The target is Formylmethanofuran dehydrogenase subunit E domain-containing protein, from a Thermoprotei archaeon.

Target sequence: MLSPEEAVKFHGHAGPFLAWGYRAGRLATEKLKPNGIKEMSCVAKLPLEIPYTCIVDGVQAGSCCTLGKQNLKVEPGDEVELTFKCNGRILKVAPALDLKRLLLRHGKREAYKFVMKMSENMLFRVVEENGR

Starting minibinder: MTERERQRAIRQVEARLRGFEEFRPATEAELARARRLFAQVGDPNSPYGRYLQDEISDNEYALVMVRIYRRDSEAELRRLR

Backbone model:
Amino acid sequence: MLSPEEAVKFHGHAGPFLAWGYRAGRLATEKLKPNGIKEMSCVAKLPLEIPYTCIVDGVQAGSCCTLGKQNLKVEPGDEVELTFKCNGRILKVAPALDLKRLLLRHGKREAYKFVMKMSENMLFRVVEENGR
Amino acid sequence: MTERERQRAIRQVEARLRGFEEFRPATEAELARARRLFAQVGDPNSPYGRYLQDEISDNEYALVMVRIYRRDSEAELRRLR
């Protein structure tokens, strides 16, 4: 699991979509507490275009979910929704703010810093379910 | 939307609004601290002086952003109720 600085180096720049995906991965890890690198999975439903796809890099940096281990999958969607699953628990995570508006209004660096400073309540709409 | 789903959404927006209420004074305190430290800096173009200038700018900007997104959340709450 990467530090925020390592995540920025991996991705190539600091941006709000990277930061949001990173923080979502950290949230899911803290809540679902996987005991190994393969016990949590994520389906990232989002528009298949930059900057939305930068969330995928964030999730890989902030959690054990990676494309290479096949415990992260990306699906097309009109809006961003991440579904994390671990040991029968399901956590659905969506943005509580308009990340594109944040980016366009304030620029990549300022928007990154803001997303990294915000509390989880300011960043995420969360639904937790028991899965099958 | 079911009644359970609507009530969950209301609680989430209320928690978000409390987050903004806590974030604003914390940010104002950071800004005030950075301004006090910057006033004591001997060389404003030193690495420390430039760091403090960035801190000031970042916190001023965060306060602008909080105003915008708090208003959006208040509007969302009205639509849910």

Every structure and outcome here is a computer prediction of the interface, not something measured at the bench.

## Step 1: A15E+F23D+I68W

In the starting binder, Ala15 rests against the target's Asn121, Phe23 against Phe114, Lys117 and Met122, and Ile68 against Arg105. Changing all three is computed to be strongly unfavorable, and the binder has no dependable placement on the target. Putting a charged aspartate on a largely nonpolar patch is a plausible cause, though the other edits may contribute.

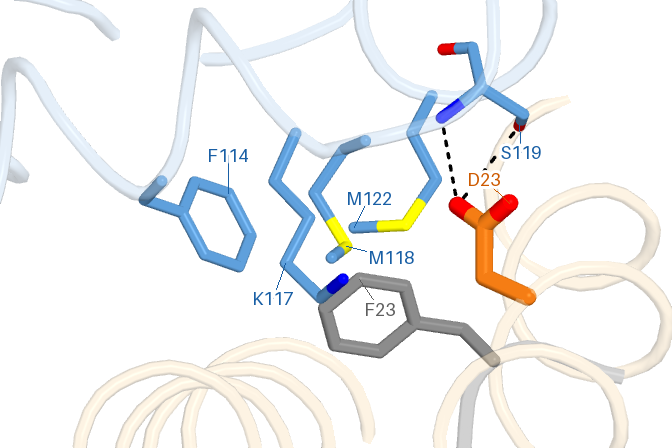
F23D beside target Phe114, Lys117 and Met122, with the old side chain in gray, the new one in orange and target residues in blue. Throughout, dashed lines are the polar contacts of just the one model drawn; the text counts only contacts that most of the models share.

## Step 2: Y61L+E76A

The binder's Tyr61 hydrogen-bonds to target His106 and lies against it and Glu110, while Glu76 forms a salt bridge with target Arg125. This pair is computed to be very unfavorable. Leu61 keeps only the Glu110 contact, Ala76 has no lasting partner, and binder Asn59 loses its hydrogen bond to Lys117. Neither new side chain can make polar bonds, which probably accounts for some of the loss.

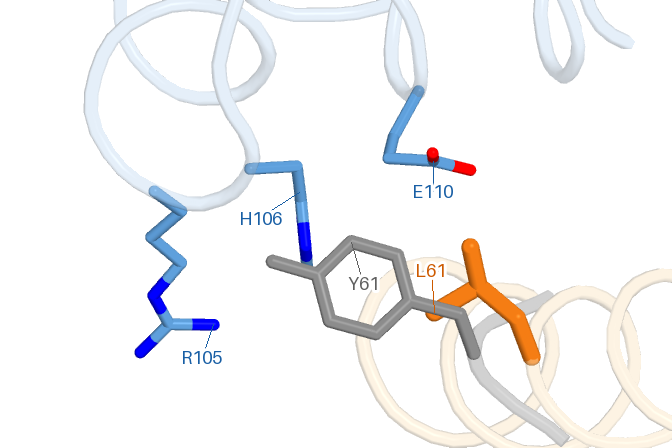
Y61L with target Arg105, His106 and Glu110.

## Step 3: F23G+E30N

Both edits face the target's Lys117, which touches binder Phe23 and forms a salt bridge with Glu30. The result is computed to be sharply unfavorable, with no reliable bound arrangement. Glycine leaves nothing to cover target Phe114 and Met122 and tends to loosen helices, while asparagine lacks the charge for a salt bridge.

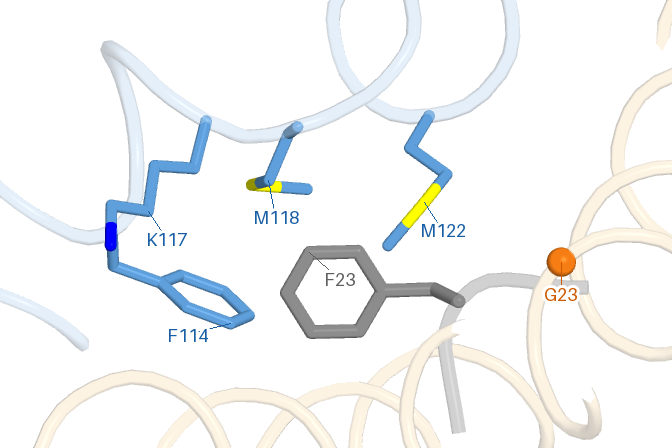
F23G with target Phe114, Lys117 and Met122.

## Step 4: R16H+Y61H

Binder Arg16 lies along the target's Ala96 and Asn121, close to the like charge of Arg125, and Tyr61 meets His106 and Glu110. Swapping in histidines is computed to be highly unfavorable, and the binder's position becomes uncertain. Any relief from charge repulsion may be outweighed by the shorter reach of both side chains.

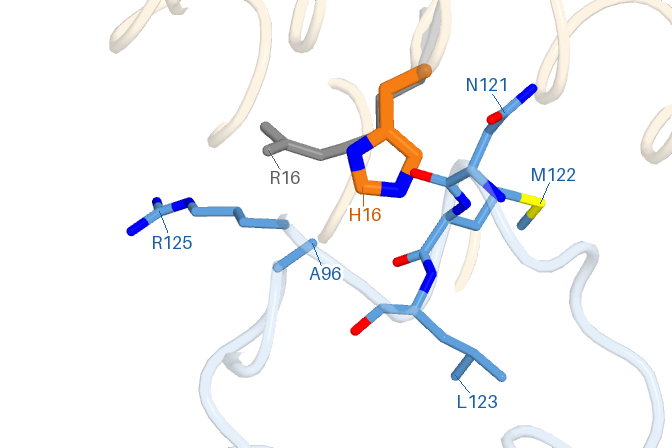
R16H laid onto the parent's pose, near target Ala96, Asn121 and Arg125.

## Step 5: R16E+F23Y+D72G

These edits reverse the binder's charge near target Arg125, add a hydroxyl to the ring that touches Phe114 and Met122, and remove Asp72's salt bridge to target Arg101. Together they are computed to be strongly unfavorable, leaving no trustworthy complex. Glu16 might attract Arg125, but a lost salt bridge and a glycine in the second helix could easily cost more.

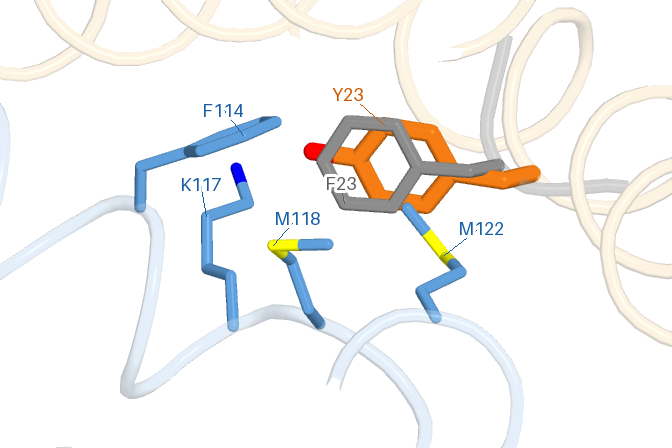
F23Y laid onto the parent's pose, with target Phe114, Lys117 and Met122.

## Step 6: A15S+A62V

Binder Ala15 sits against target Asn121, and Ala62 just grazes Phe114. The substitutions are modest in size and are computed to be very unfavorable, with the docking left unresolved. The original contacts do little to explain this, although serine and valine both suit a helix less well than alanine.

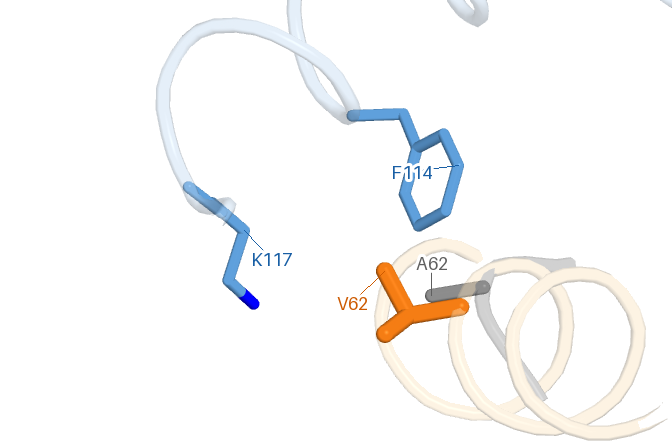
A62V beside target Phe114 and Lys117.

## Step 7: R16L+F20V

On the binder's first helix, Arg16 contacts target Ala96 and Asn121, and Phe20, one turn along, leans on Met122. The pair of edits is computed to be markedly unfavorable, and no convincing binding mode emerges. Both replacements are nonpolar but smaller, so they may leave a gap along this face of the helix.

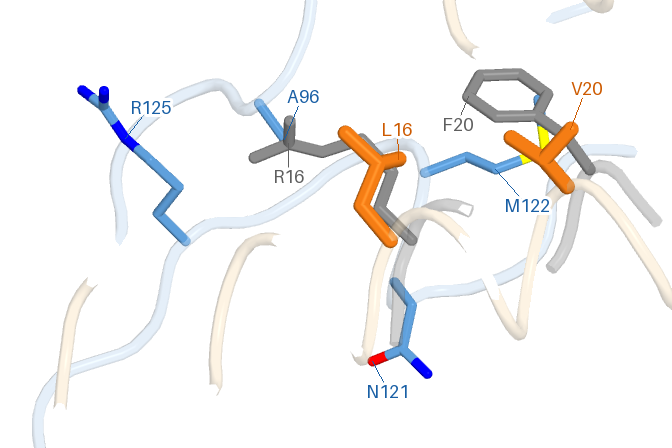
R16L+F20V with target Ala96, Asn121, Met122 and Arg125.

## Step 8: F23E+D58E+A62F

The binder's Phe23 and Ala62 both border target Phe114. Asp58 forms a salt bridge with target Lys113 but also sits near the negative Glu110. This combination is computed to be heavily unfavorable and yields no credible placement. Glutamate is a poor match for the nonpolar surface under position 23, and a ring at 62 may crowd Phe114 instead of complementing it.

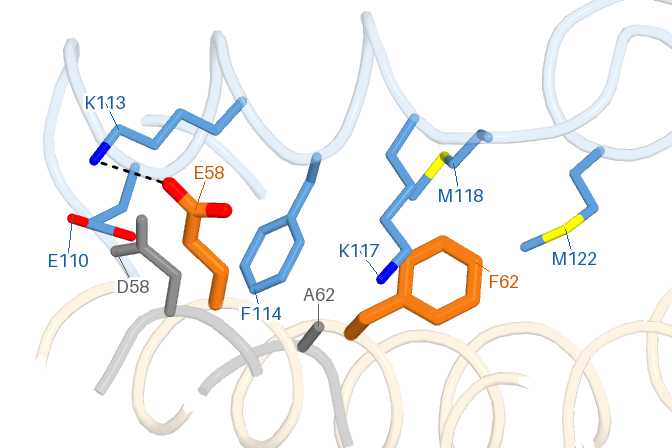
D58E+A62F with target Glu110, Lys113, Phe114 and Lys117.

## Step 9: G19D+F20V+Y69E

Binder Gly19 brushes the target's Ser119 and Met122, and Phe20 also contacts Met122. Tyr69 lies against Leu102 and Phe114 and hydrogen-bonds to the Leu102 backbone. The three edits are computed to be strongly unfavorable, with no settled position for the binder. Trading away aromatic rings while bringing acids toward greasy side chains is the likely trouble.

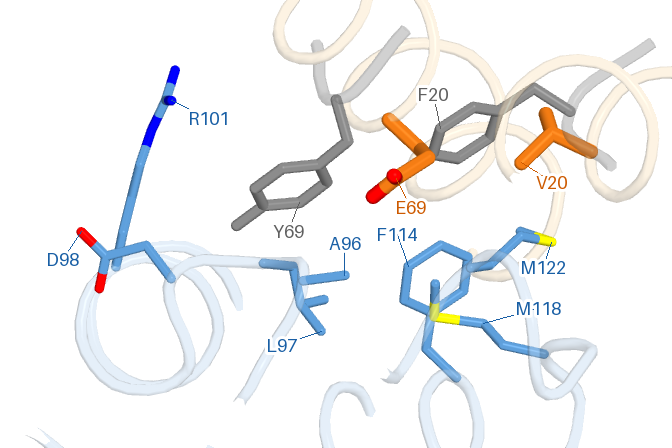
Y69E+F20V laid onto the parent's pose, with target Leu97, Arg101, Phe114 and Met122.

## Step 10: A15L+F23I+N59D

Here the binder's Ala15 touches target Asn121, Phe23 spans Phe114, Lys117 and Met122, and Asn59 hydrogen-bonds to Lys117. The set is computed to be strongly favorable and becomes the parent sequence.

Leu15 stays on Asn121, Ile23 keeps only Met122, and Asp59 just reaches Lys117. Elsewhere, binder Asp54 gains a salt bridge to Arg109 and Ser57 a hydrogen bond to Glu110, while Arg8 lets go of Val127 and Tyr61 of His106. Leucine's larger surface and an acid near a lysine could both help, but the shifted contacts single out no one edit.

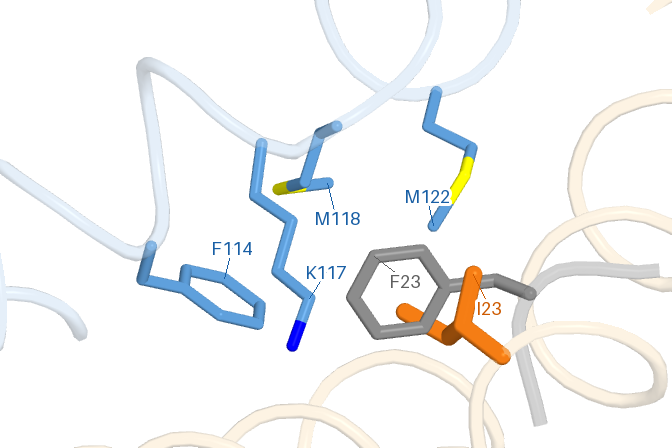
F23I with target Phe114, Lys117 and Met122.

## Step 11: Q12D+F20M+D72Q

In the new parent, Gln12 skims the target's Arg125 and Val126, Phe20 nestles among Leu97, Met118 and Met122, and Asp72 pairs with Arg101. Replacing them is computed to be very unfavorable, and the complex is no longer well defined. Glutamine gives up the charge pairing, and flexible methionine may fill the nonpolar hollow less well than a ring.

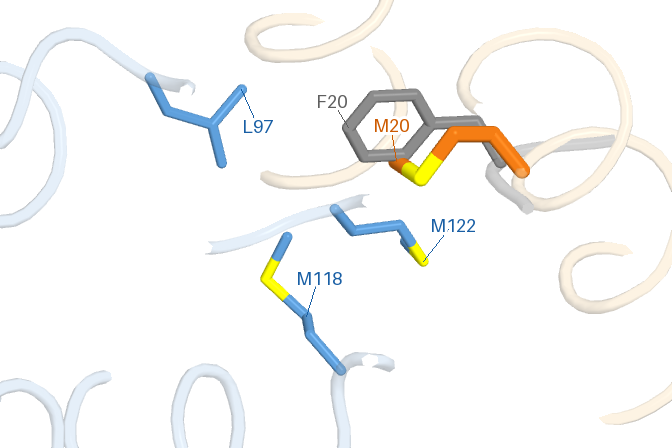
F20M laid onto the parent's pose, with target Leu97, Met118 and Met122.

## Step 12: I23F+D58A

Binder Ile23 touches only target Met122. Asp58 forms salt bridges with Arg109 and Lys113 but lies near the like charge of Glu110. This step is computed to be favorable, and both edits are carried forward.

The restored Phe23 again reaches Phe114, Lys117 and Met122. Ala58 makes only glancing contact with Glu110 and Lys113, and binder Glu55 takes over the salt bridge to Lys113. The gain may come from the ring's broader coverage, from removing an acid beside Glu110, or from both.

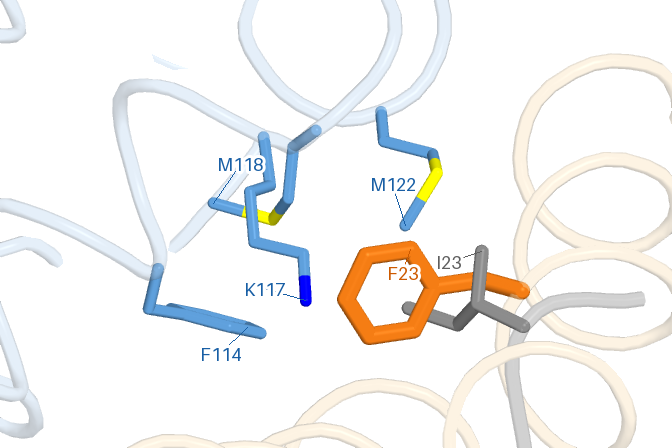
I23F with target Phe114, Lys117 and Met122.

## Step 13: A58G+Y69W

The binder's Ala58 sits lightly by target Glu110 and Lys113. Tyr69 fits among Leu97, Arg101, Leu102 and Phe114, hydrogen-bonding to the backbone of Asp98 and Leu102. The edits are computed to be unfavorable, so the parent stays.

Trp69 keeps those neighbors and adds Met118, but loses the backbone bonds. Gly58 only grazes Glu110, and binder Asp54 picks up Lys113. The extra contacts apparently do not make up for the missing hydroxyl, a more flexible helix, or the two combined.

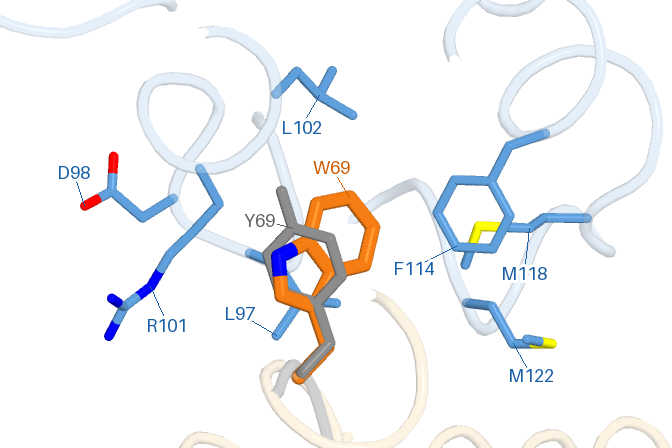
Y69W with target Leu97, Asp98, Leu102, Phe114 and Met118.

## Step 14: Q12L+F23Y+Y61E

In the parent, Gln12 hydrogen-bonds to the target's Val126 backbone and Phe23 covers its usual patch. Tyr61 now bonds to the Leu102 backbone and lies against Arg105, Glu110, Ala111 and Phe114. Editing the three is computed to be highly unfavorable.

Leu12 has no steady partner, though binder Arg8 picks up the Val126 bond. Tyr23 retains the patch and adds Met118. Glu61 bonds to His106 and stays against Glu110, while binder Ser57 loses Glu110 and Met65 shifts from Arg101 toward His106 and Glu110. Replacing a well-seated ring with an acid beside another acid is a likely contributor.

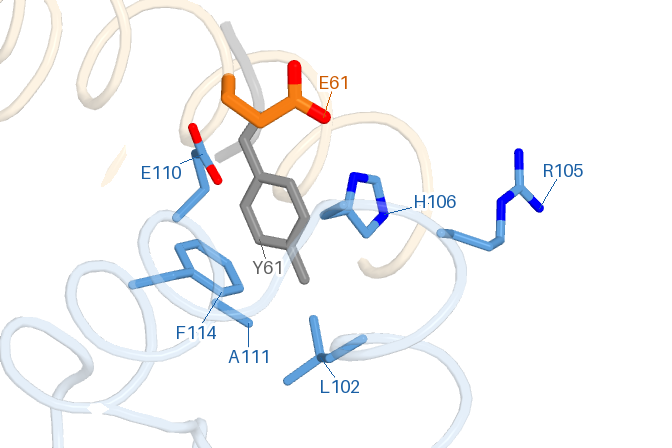
Y61E with target Leu102, His106, Glu110 and Phe114.

## Step 15: F20Q+Y61W+I68V

Binder Phe20 contacts target Met122, Tyr61 sits between Leu102 and Glu110, and Ile68 leans on Arg101. The outcome is computed to be sharply unfavorable, without a dependable docked structure. Tryptophan is aromatic but bulkier than tyrosine and lacks its hydroxyl, while the other edits both reduce nonpolar surface.

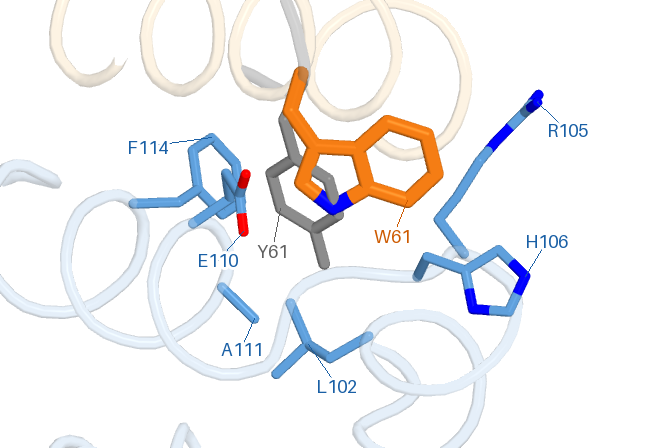
Y61W laid onto the parent's pose, with target Leu102, Arg105, Glu110 and Phe114.

## Step 16: E30A+I68F

The binder's Glu30 forms a salt bridge with target Lys117, and Ile68 rests on Arg101. These changes are computed to be very unfavorable. Ala30 loses touch with the target, whereas Phe68 reaches both Arg101 and Arg105. Among other shifts, binder Asp54 replaces Glu55 at Lys113, and Ser57 eases away from Glu110. The lost Lys117 bridge may matter most, though the larger ring could also disturb the fit.

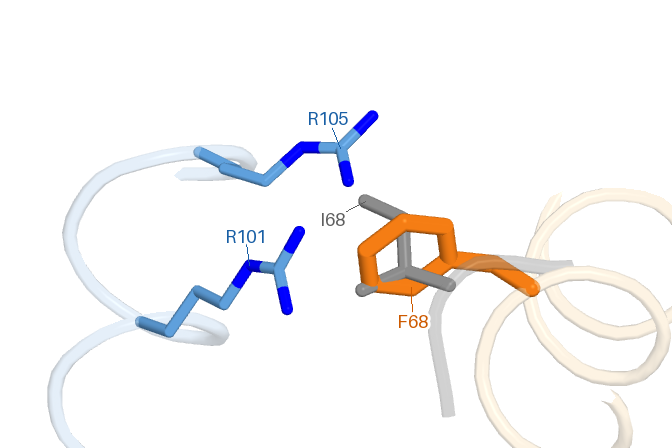
I68F with target Arg101 and Arg105.

## Step 17: R16K+F20M+F23P

Binder Arg16, Phe20 and Phe23 all touch the target's Met122, with Arg16 also on Ala96 and Asn121. Changing the whole row is computed to be strongly unfavorable, and the binder cannot be placed reliably. Proline is a natural suspect because it disrupts helices, but both aromatic rings disappear as well.

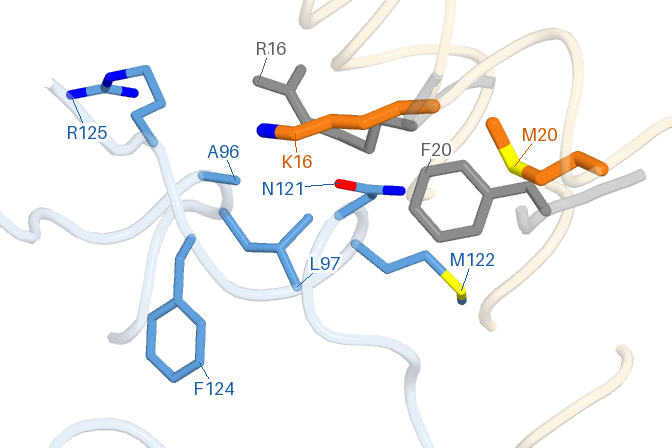
R16K+F20M laid onto the parent's pose, with target Ala96, Leu97, Asn121 and Met122.

## Step 18: Q12R+F20V+Y69F

The binder's Gln12 bonds to the target backbone at Val126, and Tyr69 does so at Asp98 and Leu102, while Phe20 meets Met122. This variant is computed to be markedly unfavorable, its binding mode uncertain. Phe69 lacks the bonding hydroxyl, Val20 offers less surface, and Arg12 may be repelled by target Arg125.

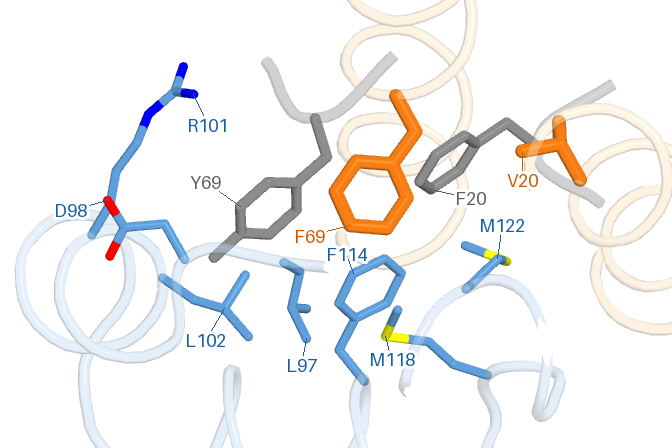
Y69F+F20V with target Leu97, Asp98, Leu102 and Met122.

## The resulting design

The best design comes from step 12 and differs from the start by A15L+D58A+N59D. It is computed to be much more favorable than the starting binder, with a confidently predicted interface.

Final sequence: MTERERQRAIRQVELRLRGFEEFRPATEAELARARRLFAQVGDPNSPYGRYLQDEISADEYALVMVRIYRRDSEAELRRLR

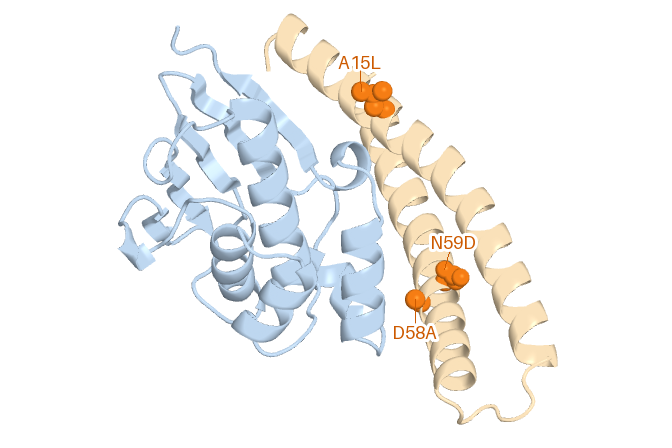
The whole final complex, with the target in pale blue, the binder in pale orange and side chains that differ from the start as orange spheres.

## What this target wants

Since edits always came in groups, advice on any one position is an inference. The predictions favor nonpolar cover for the target's Leu102, Phe114 and Met122, supplied by binder Phe20, Phe23, Ala62, Met65, Val66 and Tyr69. Isoleucine at 23 is tolerated, though it covers less. Tyrosine is preferred at 61 and 69, where it combines ring contacts with hydrogen bonds to the target backbone.

Around this core, the predictions favor binder acids facing the target's basic residues: Glu30 and Asp59 for Lys117, Glu55 for Lys113 and Asp72 for Arg101. Near the target's acidic Glu110, the best design has neutral Ser57 and Ala58. Binder Gln12 bonds to the Val126 backbone, and Leu15 and Arg16 cover Asn121.

The changes to avoid, by these predictions, are charges at binder positions 23, 61 and 69, smaller or polar replacements for Phe20, glycine or proline introduced into the helices, and loss of the acids at 30 and 72.